User: What surface does the binder cover here? The target is a DUF1273 domain-containing protein from an Oscillospiraceae bacterium, and the binder is a three-helix minibinder.

Target: MREGDRVLGIYDYGQFYRVGFFGHRYIDGYREVEARLEKLLREILRVKPFVECYVGRNGDFDQMVASTVRRVRREGFELQCALVLVLPYVTAEYKNNEESFKNYYDDVEICEAAEFSHPKAAFAVRNREIAERCDLIVCCVERESGGAFKAVEYAKSLGKTVINLSDGE

Starting binder: NDARERLRRFAKRISKRMSPDTLEEALEKLAARLEEQAKARGISDEDYANSAEELLQVFMQEVKEKMKQE

Predicted starting complex, target first:
């Protein structure tokens, strides 16, 4: 089958581009990272019909991603981008604010494999599942340690494309 | 089929808090974006129109569903 026979791919099964996000609890150079993130998101949305963004809720980077996706989406990409919160288990914050979370995120997923794992391993299991399902990993990782670093290293071991916003440019 | 159902779930998820009017406005923007993307890929107007019909019908179904609730 020639490549031209696939030009009908706007509604083809491969048009959902999945992006996973991993970053540290605290961000050095917050506004610079935010600007690079916004530029990257707009570049993706210009060429991909539909994008699913998978985020956590464990610090500054996760919050930056969520707020930036919501803002960019309202600025002309309303039906092209989904913001999906993935939790390793039902947190007290989610349980106590369920309606607010469902208004803020397009979906809230509980990662079953993480939920049934040992509590100390739950975030690692969640991160591995995100790395496996996504086409692109966008991160803000400055240290060679911690959960976000390990998640990025796992994604690289799978051959995933990784863009680190802490690298500049 | 499975692709249409996946798109339907995506559409429902991202539009759940939108009014019918807001969804219609966003749908016009989506249609324009898809056409722009198709042209950038060198897709003919005919192939674009054939490809877009099913996709946009999924979103139009969500508009109709929301209108029933008003």
């Amino acid at each position: 089958m020639r490549e031209g026979d696939r030009v009908l791919g706007i509604y083809d099964y491969g048009q959902f581009y999945r992006v996973g996000f991993f970053g540290h609890r605290y961000i050095d150079g917050y506004r610079e990272v935010e600007a690079r993130l916004e530029k990257l998101l707009r570049e993706i949305l210009r060429v991909k019909p539909f994008v699913e963004c998978y985020v956590g809720r464990n610090g500054d980077f996760d919050q930056m991603v969520a707020s930036t996706v919501r803002r960019v989406r309202r600025e002309g990409f309303e039906l092209q981008c989904a913001l999906v919160l993935v939790l390793p288990y039902v947190t007290a914050e989610y349980k106590n604010n369920e309606e607010s979370f469902k208004n803020y995120y397009d979906d809230v997923e509980i990662c079953e494999a993480a939920e049934f794992s040992h509590p100390k391993a739950a975030f690692a299991v969640r991160n591995r599942e995100i790395a496996e399902r996504c086409d692109l990993i966008v991160c803000c990782v400055e240290r060679e340690s911690g959960g976000a670093f390990k998640a990025v290293e796992y994604a690289k071991s799978l051959g995933k494309t990784v863009i680190n916003l802490s690298d500049g440019e | 089929n499975d692709a249409r159902e996946r798109l339907r779930r995506f559409a429902k998820r991202i539009s759940k808090r939108m009014s019918p009017d807001t969804l219609e406005e966003a749908l016009e923007k989506l249609a324009a974006r898809l056409e722009e993307q198709a042209k950038a890929r060198g897709i003919s107007d005919e192939d674009y129109a054939n490809s877009a019909e099913e996709l946009l019908q999924v979103f139009m179904q969500e508009v109709k569903e929301k209108m029933k609730q008003e």

Reply: It covers a hydrophobic patch formed by the target's Phe16, Phe50, Leu79 and Ala82, with acidic Glu52, Asp106 and Asp107 on one side and Ile10 and Tyr11 on another. Every structure and every effect on binding here is computed, a prediction model's judgment of the interface rather than a measurement.

User: What happens with R13N, L30N and L34F? On binder helix 1, Arg13 forms salt bridges with target Glu52 and Asp107. On helix 2, Leu30 touches target Phe50 and Leu79, and Leu34 touches Pro49.

Reply: Computed binding goes down, so the start remains the running best. Phe34 reaches target Leu79 and Gln80, but both asparagines make only faint contact. Losing salt bridges and hydrophobic packing together probably explains it.

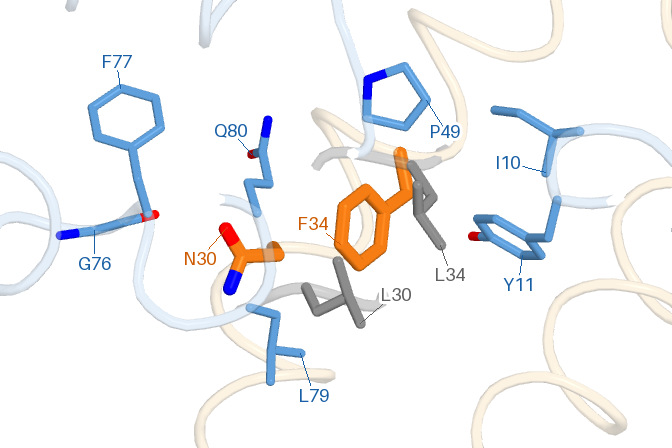
L34F and L30N near target Pro49, Leu79 and Gln80, with old side chains gray, new ones orange and target residues blue. These views use one predicted model apiece and draw its polar contacts as dashes; the discussion ignores those that don't recur across predictions.

User: And L27Q with E54A? Leu27 on helix 2 rests against target Leu79, while Glu54 on helix 3 grazes target Tyr11.

Reply: Computed binding goes up, making this the running best. Gln27 only brushes Leu79, and Ala54 has no steady partner. The binder shifts, and its Arg13 gains target Val84 and a salt bridge with Glu109. That repositioning may be the benefit.

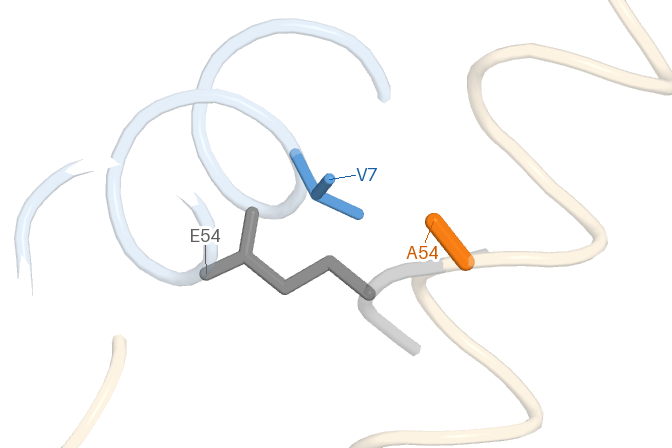
E54A near target Val7, with the old binder laid onto the new pose.

User: What about R6Q, R17H and L55F? On helix 1, Arg6 touches target Phe16 near Arg18, and Arg17 pairs with target Glu78 and Asp106 beside Arg73. Leu55 on helix 3 contacts target Tyr11 and Phe50.

Reply: Up goes computed binding, and all three enter the running best. Gln6 keeps Phe16, His17 hydrogen-bonds to target Asp106 and the Asn103 backbone, and Phe55 spans target Ile10, Tyr13, Gly14 and Phe50. Less repulsion between arginines and broader aromatic packing could both contribute.

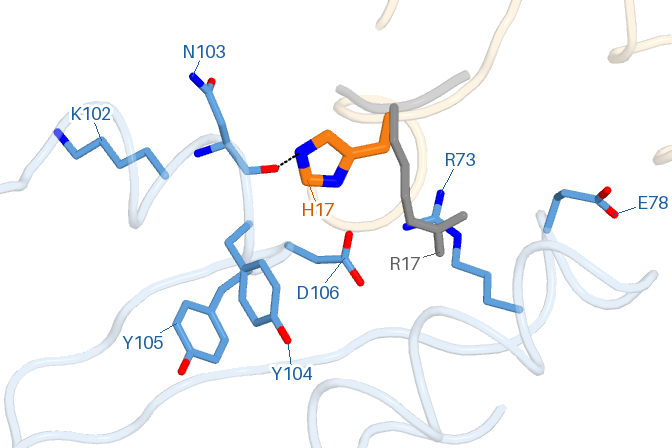
R17H among target Arg73, Glu78, Asn103 and Asp106.

User: How do F10D and S51L fare? Phe10 on helix 1 nestles among target Phe16, Phe50, Glu52 and Gln80 through Ala82. Ser51 on helix 3 touches target Tyr13.

Reply: Computed binding goes down sharply. Leu51 still meets Tyr13. Asp10 keeps Phe16 and pairs with target Arg18, but loses the other packing and sits near negative Glu52. A small charged group is probably a poor replacement for the ring.

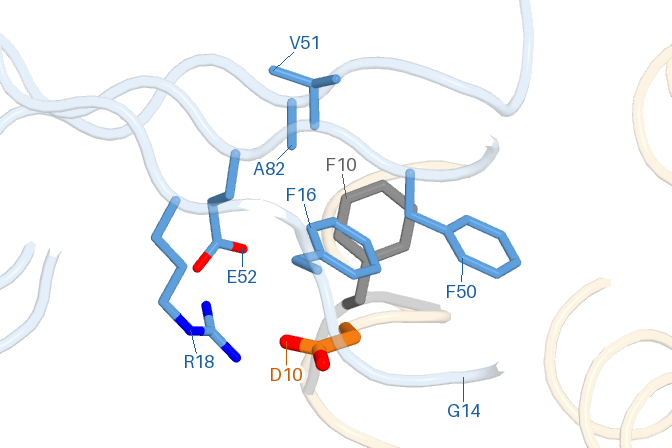
F10D beside target Phe16, Arg18, Phe50 and Glu52.

User: What of S15A, H17R and Q37I? Ser15 on helix 1 has no steady contact, His17 bonds to target Asn103 and Asp106, and Gln37 on helix 2 touches target Pro49.

Reply: Computed binding holds level, and the running best stands. Ala15 stays clear, Ile37 adds target Arg46 and Val47, and Arg17 regains its salt bridges along with its closeness to target Arg73. This suggests histidine alone may not explain the earlier gain.

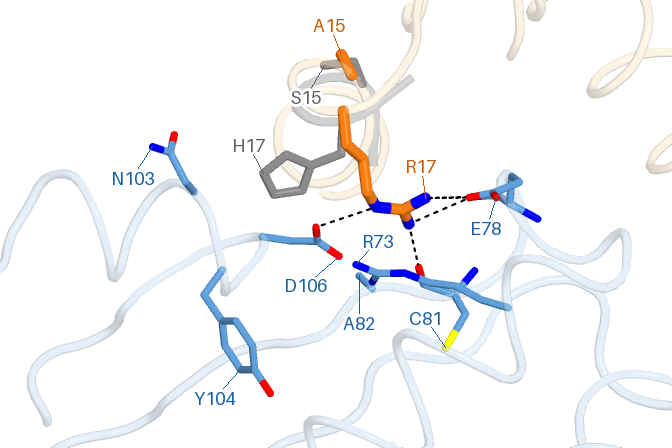
H17R and S15A, with target Arg73, Glu78 and Asp106.

User: And D47N, S51N and V58E, all on helix 3? Asp47 has no steady partner, Ser51 touches target Tyr13, and Val58 touches target Ile10.

Reply: Computed binding hardly moves, so none is kept. Both asparagines hydrogen-bond to the target's Leu8 backbone, and Glu58 to its Tyr11. New hydrogen bonds may only repay the cost of taking polar groups out of water.

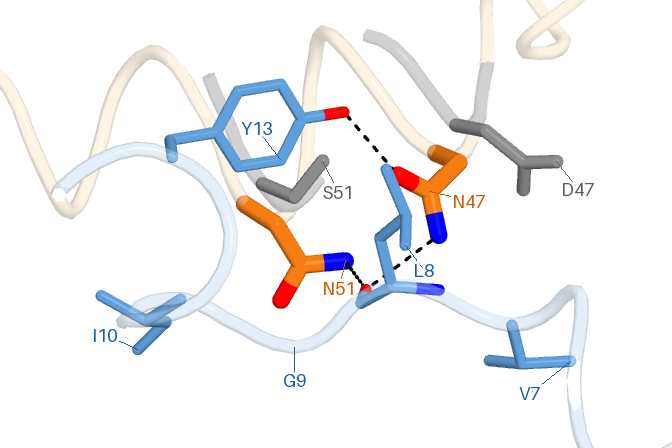
S51N and D47N near target Leu8, Gly9, Ile10 and Tyr13.

User: What do A26M and R41F do? On helix 2, Ala26 touches target Leu79 and Arg41 skims target Leu8.

Reply: They leave computed binding about the same and are set aside. Met26 extends to target Gly76 and Glu78, while Phe41 makes only glancing contact. Extra bulk at these edges seems to add little.

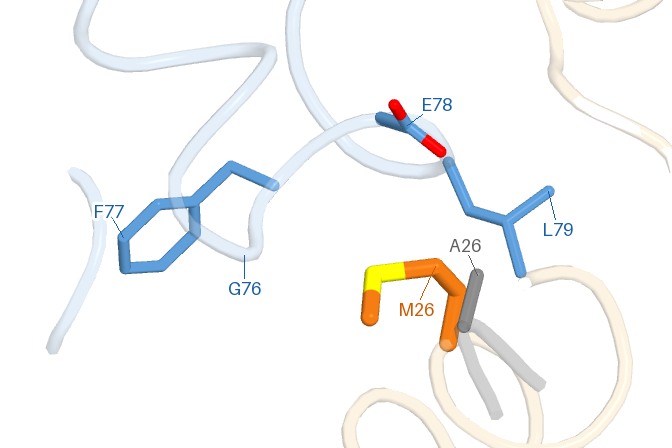
A26M beside target Gly76, Phe77, Glu78 and Leu79.

User: How about Q37N and A54L? Gln37 meets target Pro49, and Ala54 now touches target Ile10.

Reply: Computed binding is essentially unchanged, as is the running best. Both contacts persist, and Asn37 adds a hydrogen bond to the target's Val47 backbone. These positions apparently allow some variation.

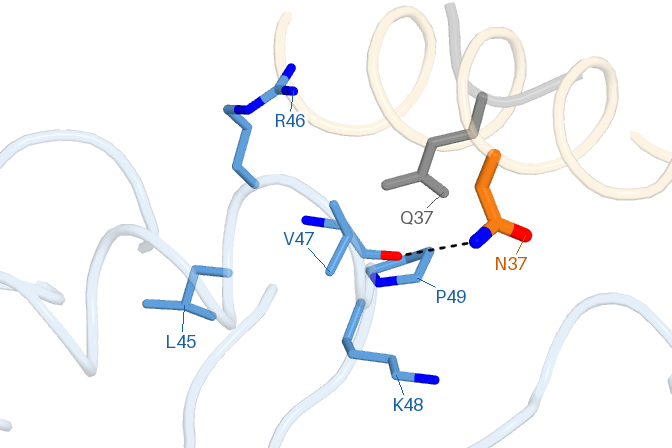
Q37N near target Val47, Lys48 and Pro49.

User: What follows from H17M, R33W and R41M? His17 bonds to target Asn103 and Asp106. Arg33 on helix 2 bonds to target Gln80 and the Gly76 backbone and touches Phe77. Arg41 skims target Leu8.

Reply: Computed binding goes down steeply, and the model cannot place the binder reliably. Removing two polar anchors is a plausible cause, but there are no trustworthy new contacts to inspect.

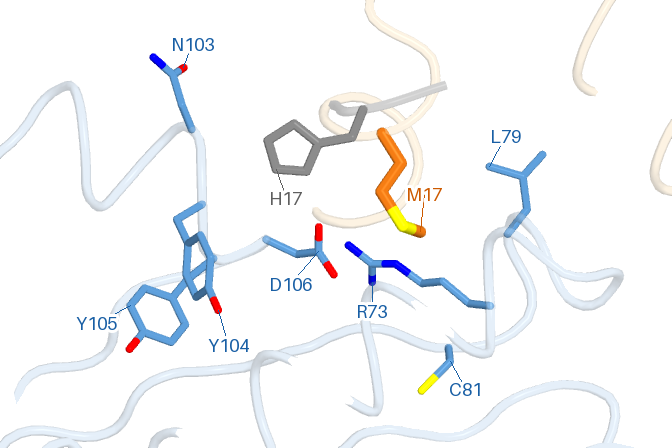
H17M with target Arg73, Asn103 and Asp106.

User: And L23D with V58A? Leu23 on helix 2 grazes target Leu79, and Val58 lies against target Ile10.

Reply: The design's computed binding goes far down. Neither new residue holds a contact, and binder His17 loses its bond to target Asn103. Such modest direct losses hardly explain the drop, so Asp23 may be disturbing the binder's own packing.

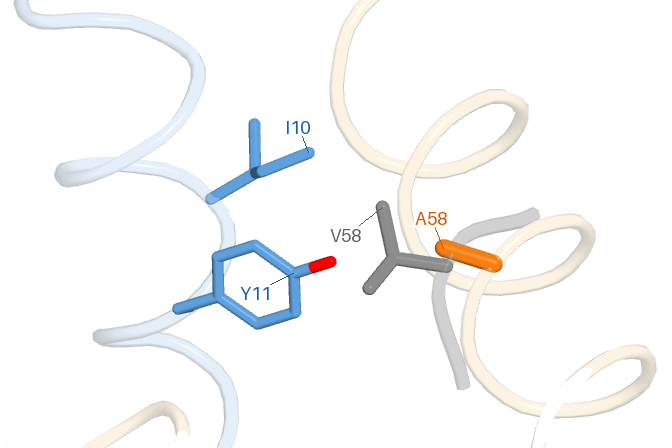
V58A near target Ile10 and Tyr11.

User: What about V58I and V63A on helix 3? Val58 touches target Ile10, and Val63 touches target Leu79.

Reply: Computed binding goes down a long way. Both contacts vanish, the binder moves, and its helix 1 loses contacts with target Tyr11 and Phe16. The valines may help seat it, though their roles cannot be separated here.

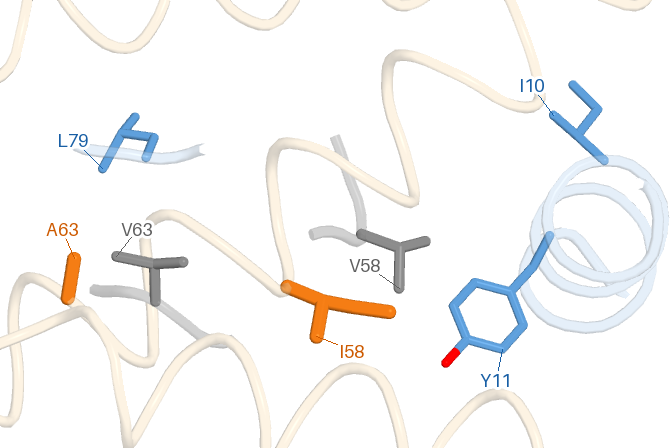
V58I and V63A with target Ile10, Tyr11 and Leu79.

User: How do A26F, Q37V and A54F turn out? The old residues touch target Leu79, Pro49 and Ile10, respectively.

Reply: Computed binding goes down heavily. Phe26 keeps Leu79 and Val37 adds target Val47, but Phe54 finds no steady partner, and binder Arg4 and Leu7 lose target Tyr11. Met26 and Leu54 are tolerated in other designs, so rigid rings may be harder to accommodate.

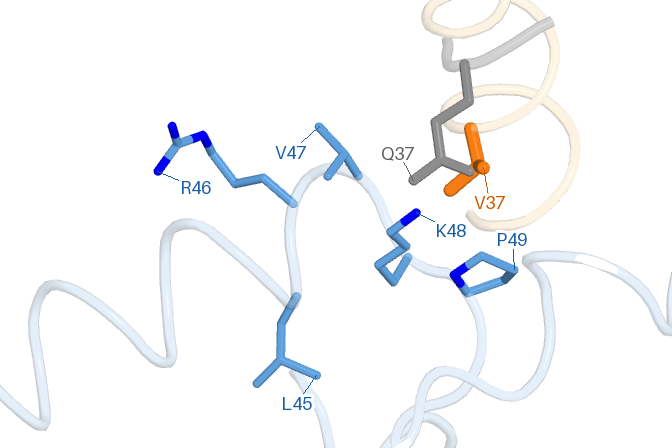
Q37V near target Val47 and Pro49.

User: What happens with M18N, I43T and F55Y? In the binder's loops, Met18 touches target Glu78 and Leu79, and Ile43 touches target Leu8. Phe55 covers target Ile10, Tyr13, Gly14 and Phe50.

Reply: Here computed binding goes down. Tyr55 keeps those partners and adds target Tyr11, but Asn18 gives up Leu79 while bonding to the Glu78 backbone, and Thr43 loses Leu8. Reduced hydrophobic contact from the loops is a likely cost.

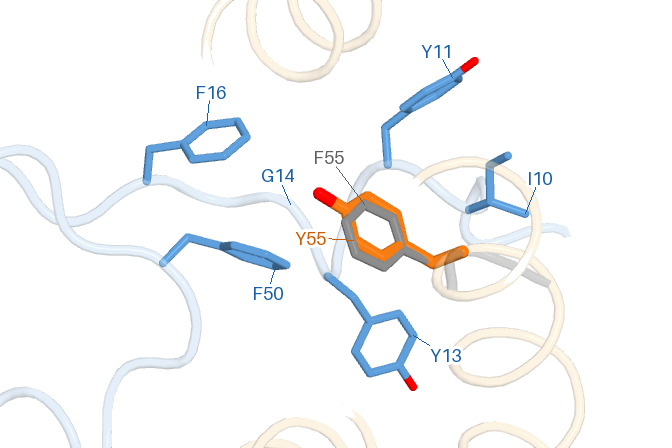
F55Y among target Ile10, Tyr11, Tyr13 and Phe50.

User: And F10Y with A52V? Phe10 occupies the site around target Phe16, Phe50 and Ala82, while Ala52 on helix 3 touches target Tyr13.

Reply: Computed binding stays about level, so neither is adopted. Val52 keeps Tyr13. Tyr10 retains much of the packing and hydrogen-bonds to the target backbone from Leu79 to Cys81, suggesting that either ring fits.

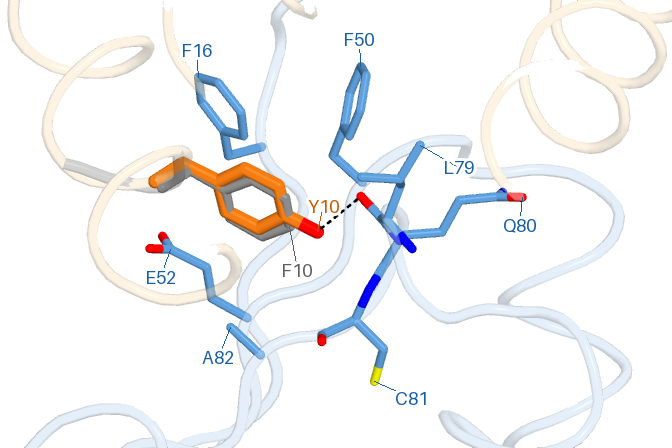
F10Y among target Phe16, Phe50, Leu79 and Ala82.

User: What of L7T, M18K and F59V? Leu7 on helix 1 contacts target Tyr11 and Phe16, Met18 contacts target Glu78 and Leu79, and Phe59 on helix 3 contacts target Phe50 and Leu79.

Reply: Computed binding goes down by a wide margin. Thr7 scarcely reaches its partners, Val59 loses both of its own, and Lys18 trades Leu79 for a salt bridge with Glu78. That charge pair probably cannot replace so much hydrophobic packing.

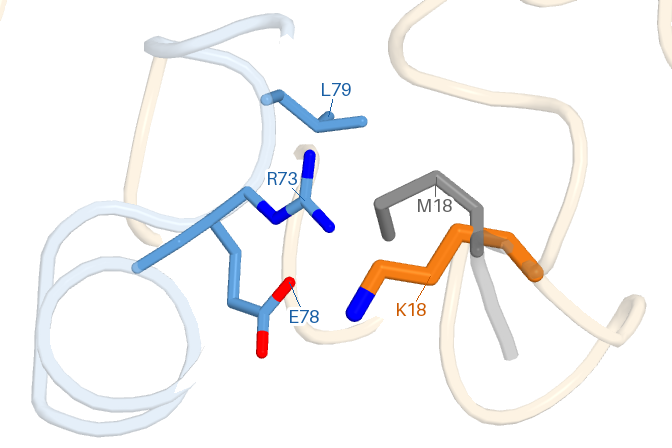
M18K near target Arg73, Glu78 and Leu79.

User: How about S51N and A52G? Both old residues touch target Tyr13.

Reply: With this pair computed binding goes up, giving a new running best. Asn51 bonds to the target's Leu8 backbone and lies against Gly9, Ile10 and Tyr13, while Gly52 only brushes Tyr13. S51N brings no gain alongside D47N and V58E, so its value may depend on its neighbours.

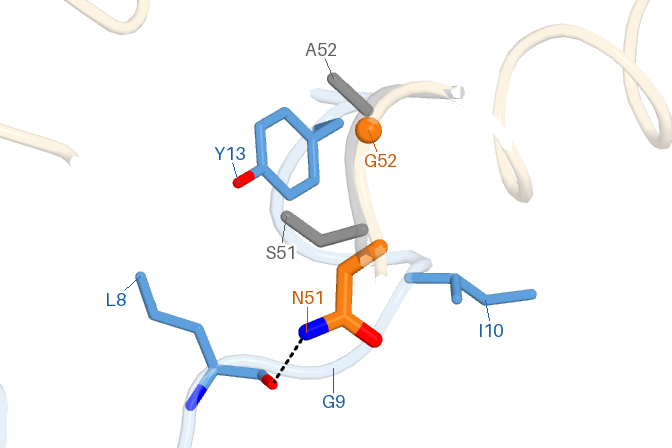
S51N and A52G beside target Leu8, Gly9, Ile10 and Tyr13.

User: What do R9F and A38K do? Arg9 on helix 1 sits near the like-charged target Arg18, and Ala38 on helix 2 grazes target Tyr13.

Reply: Computed binding goes down drastically, and no dependable bound arrangement emerges. The old contacts do not explain why.

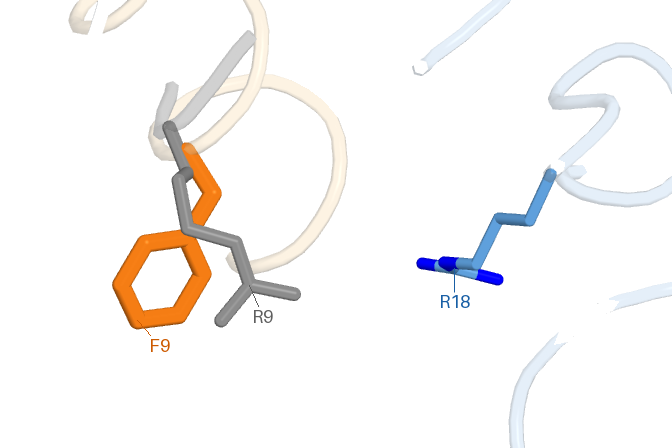
R9F near target Arg18.

User: And F10Q with R33N? Phe10 sits among target Phe16, Phe50 and Ala82. Arg33 bonds to target Gly76 and Gln80 and touches Phe77.

Reply: Computed binding goes down. Asn33 keeps both hydrogen bonds but loses Phe77. Gln10 retains Phe16 and Phe50 and bonds to the target's Leu79 backbone, yet covers less of the site. The missing ring is a likely factor.

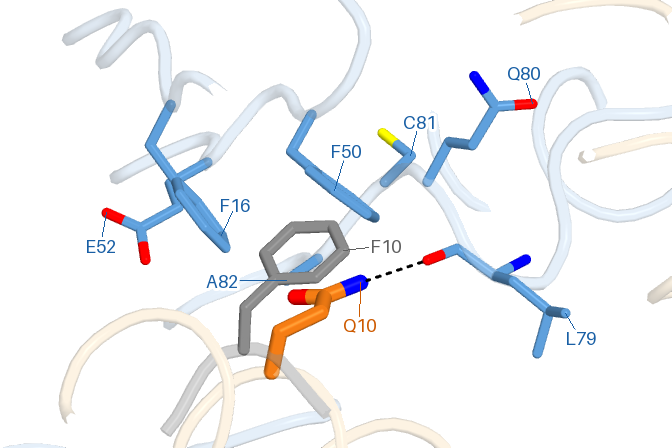
F10Q among target Phe16, Phe50, Leu79 and Ala82.

User: Which design is best overall?

Reply: The one carrying R6Q, R17H, L27Q, S51N, A52G, E54A and L55F. Its computed binding is far above the start's, and its interface is predicted with confidence.

Final binder: NDAREQLRRFAKRISKHMSPDTLEEAQEKLAARLEEQAKARGISDEDYANNGEAFLQVFMQEVKEKMKQE

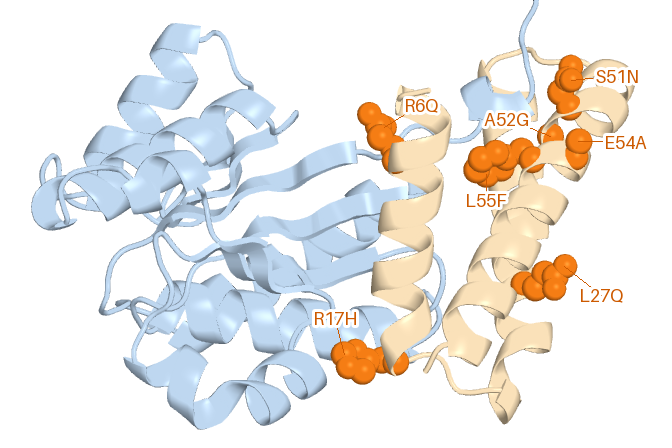
The whole final complex, with the target pale blue, the binder pale orange and side chains that differ from the start as orange spheres.

User: What does this target want from a binder?

Reply: The predictions favor an aromatic ring at binder position 10 against target Phe16, Phe50 and Ala82, supported by hydrophobic Leu7, Met18, Leu30, Phe55, Phe59 and Val63. Around that core, they favor Arg13 facing the target's acidic Glu52, Asp107 and Glu109, and hydrogen-bonding side chains at binder positions 17 and 33. Neutral Gln6 near target Arg18 also appears suitable, as does Asn51 beside Gly52, reaching the target's Leu8 backbone.

They disfavor shrinking the core residues or making them polar, replacing the polar anchors with hydrophobic groups, and adding rings at 26 and 54 together. Because every design combines substitutions, each single-position preference remains an inference.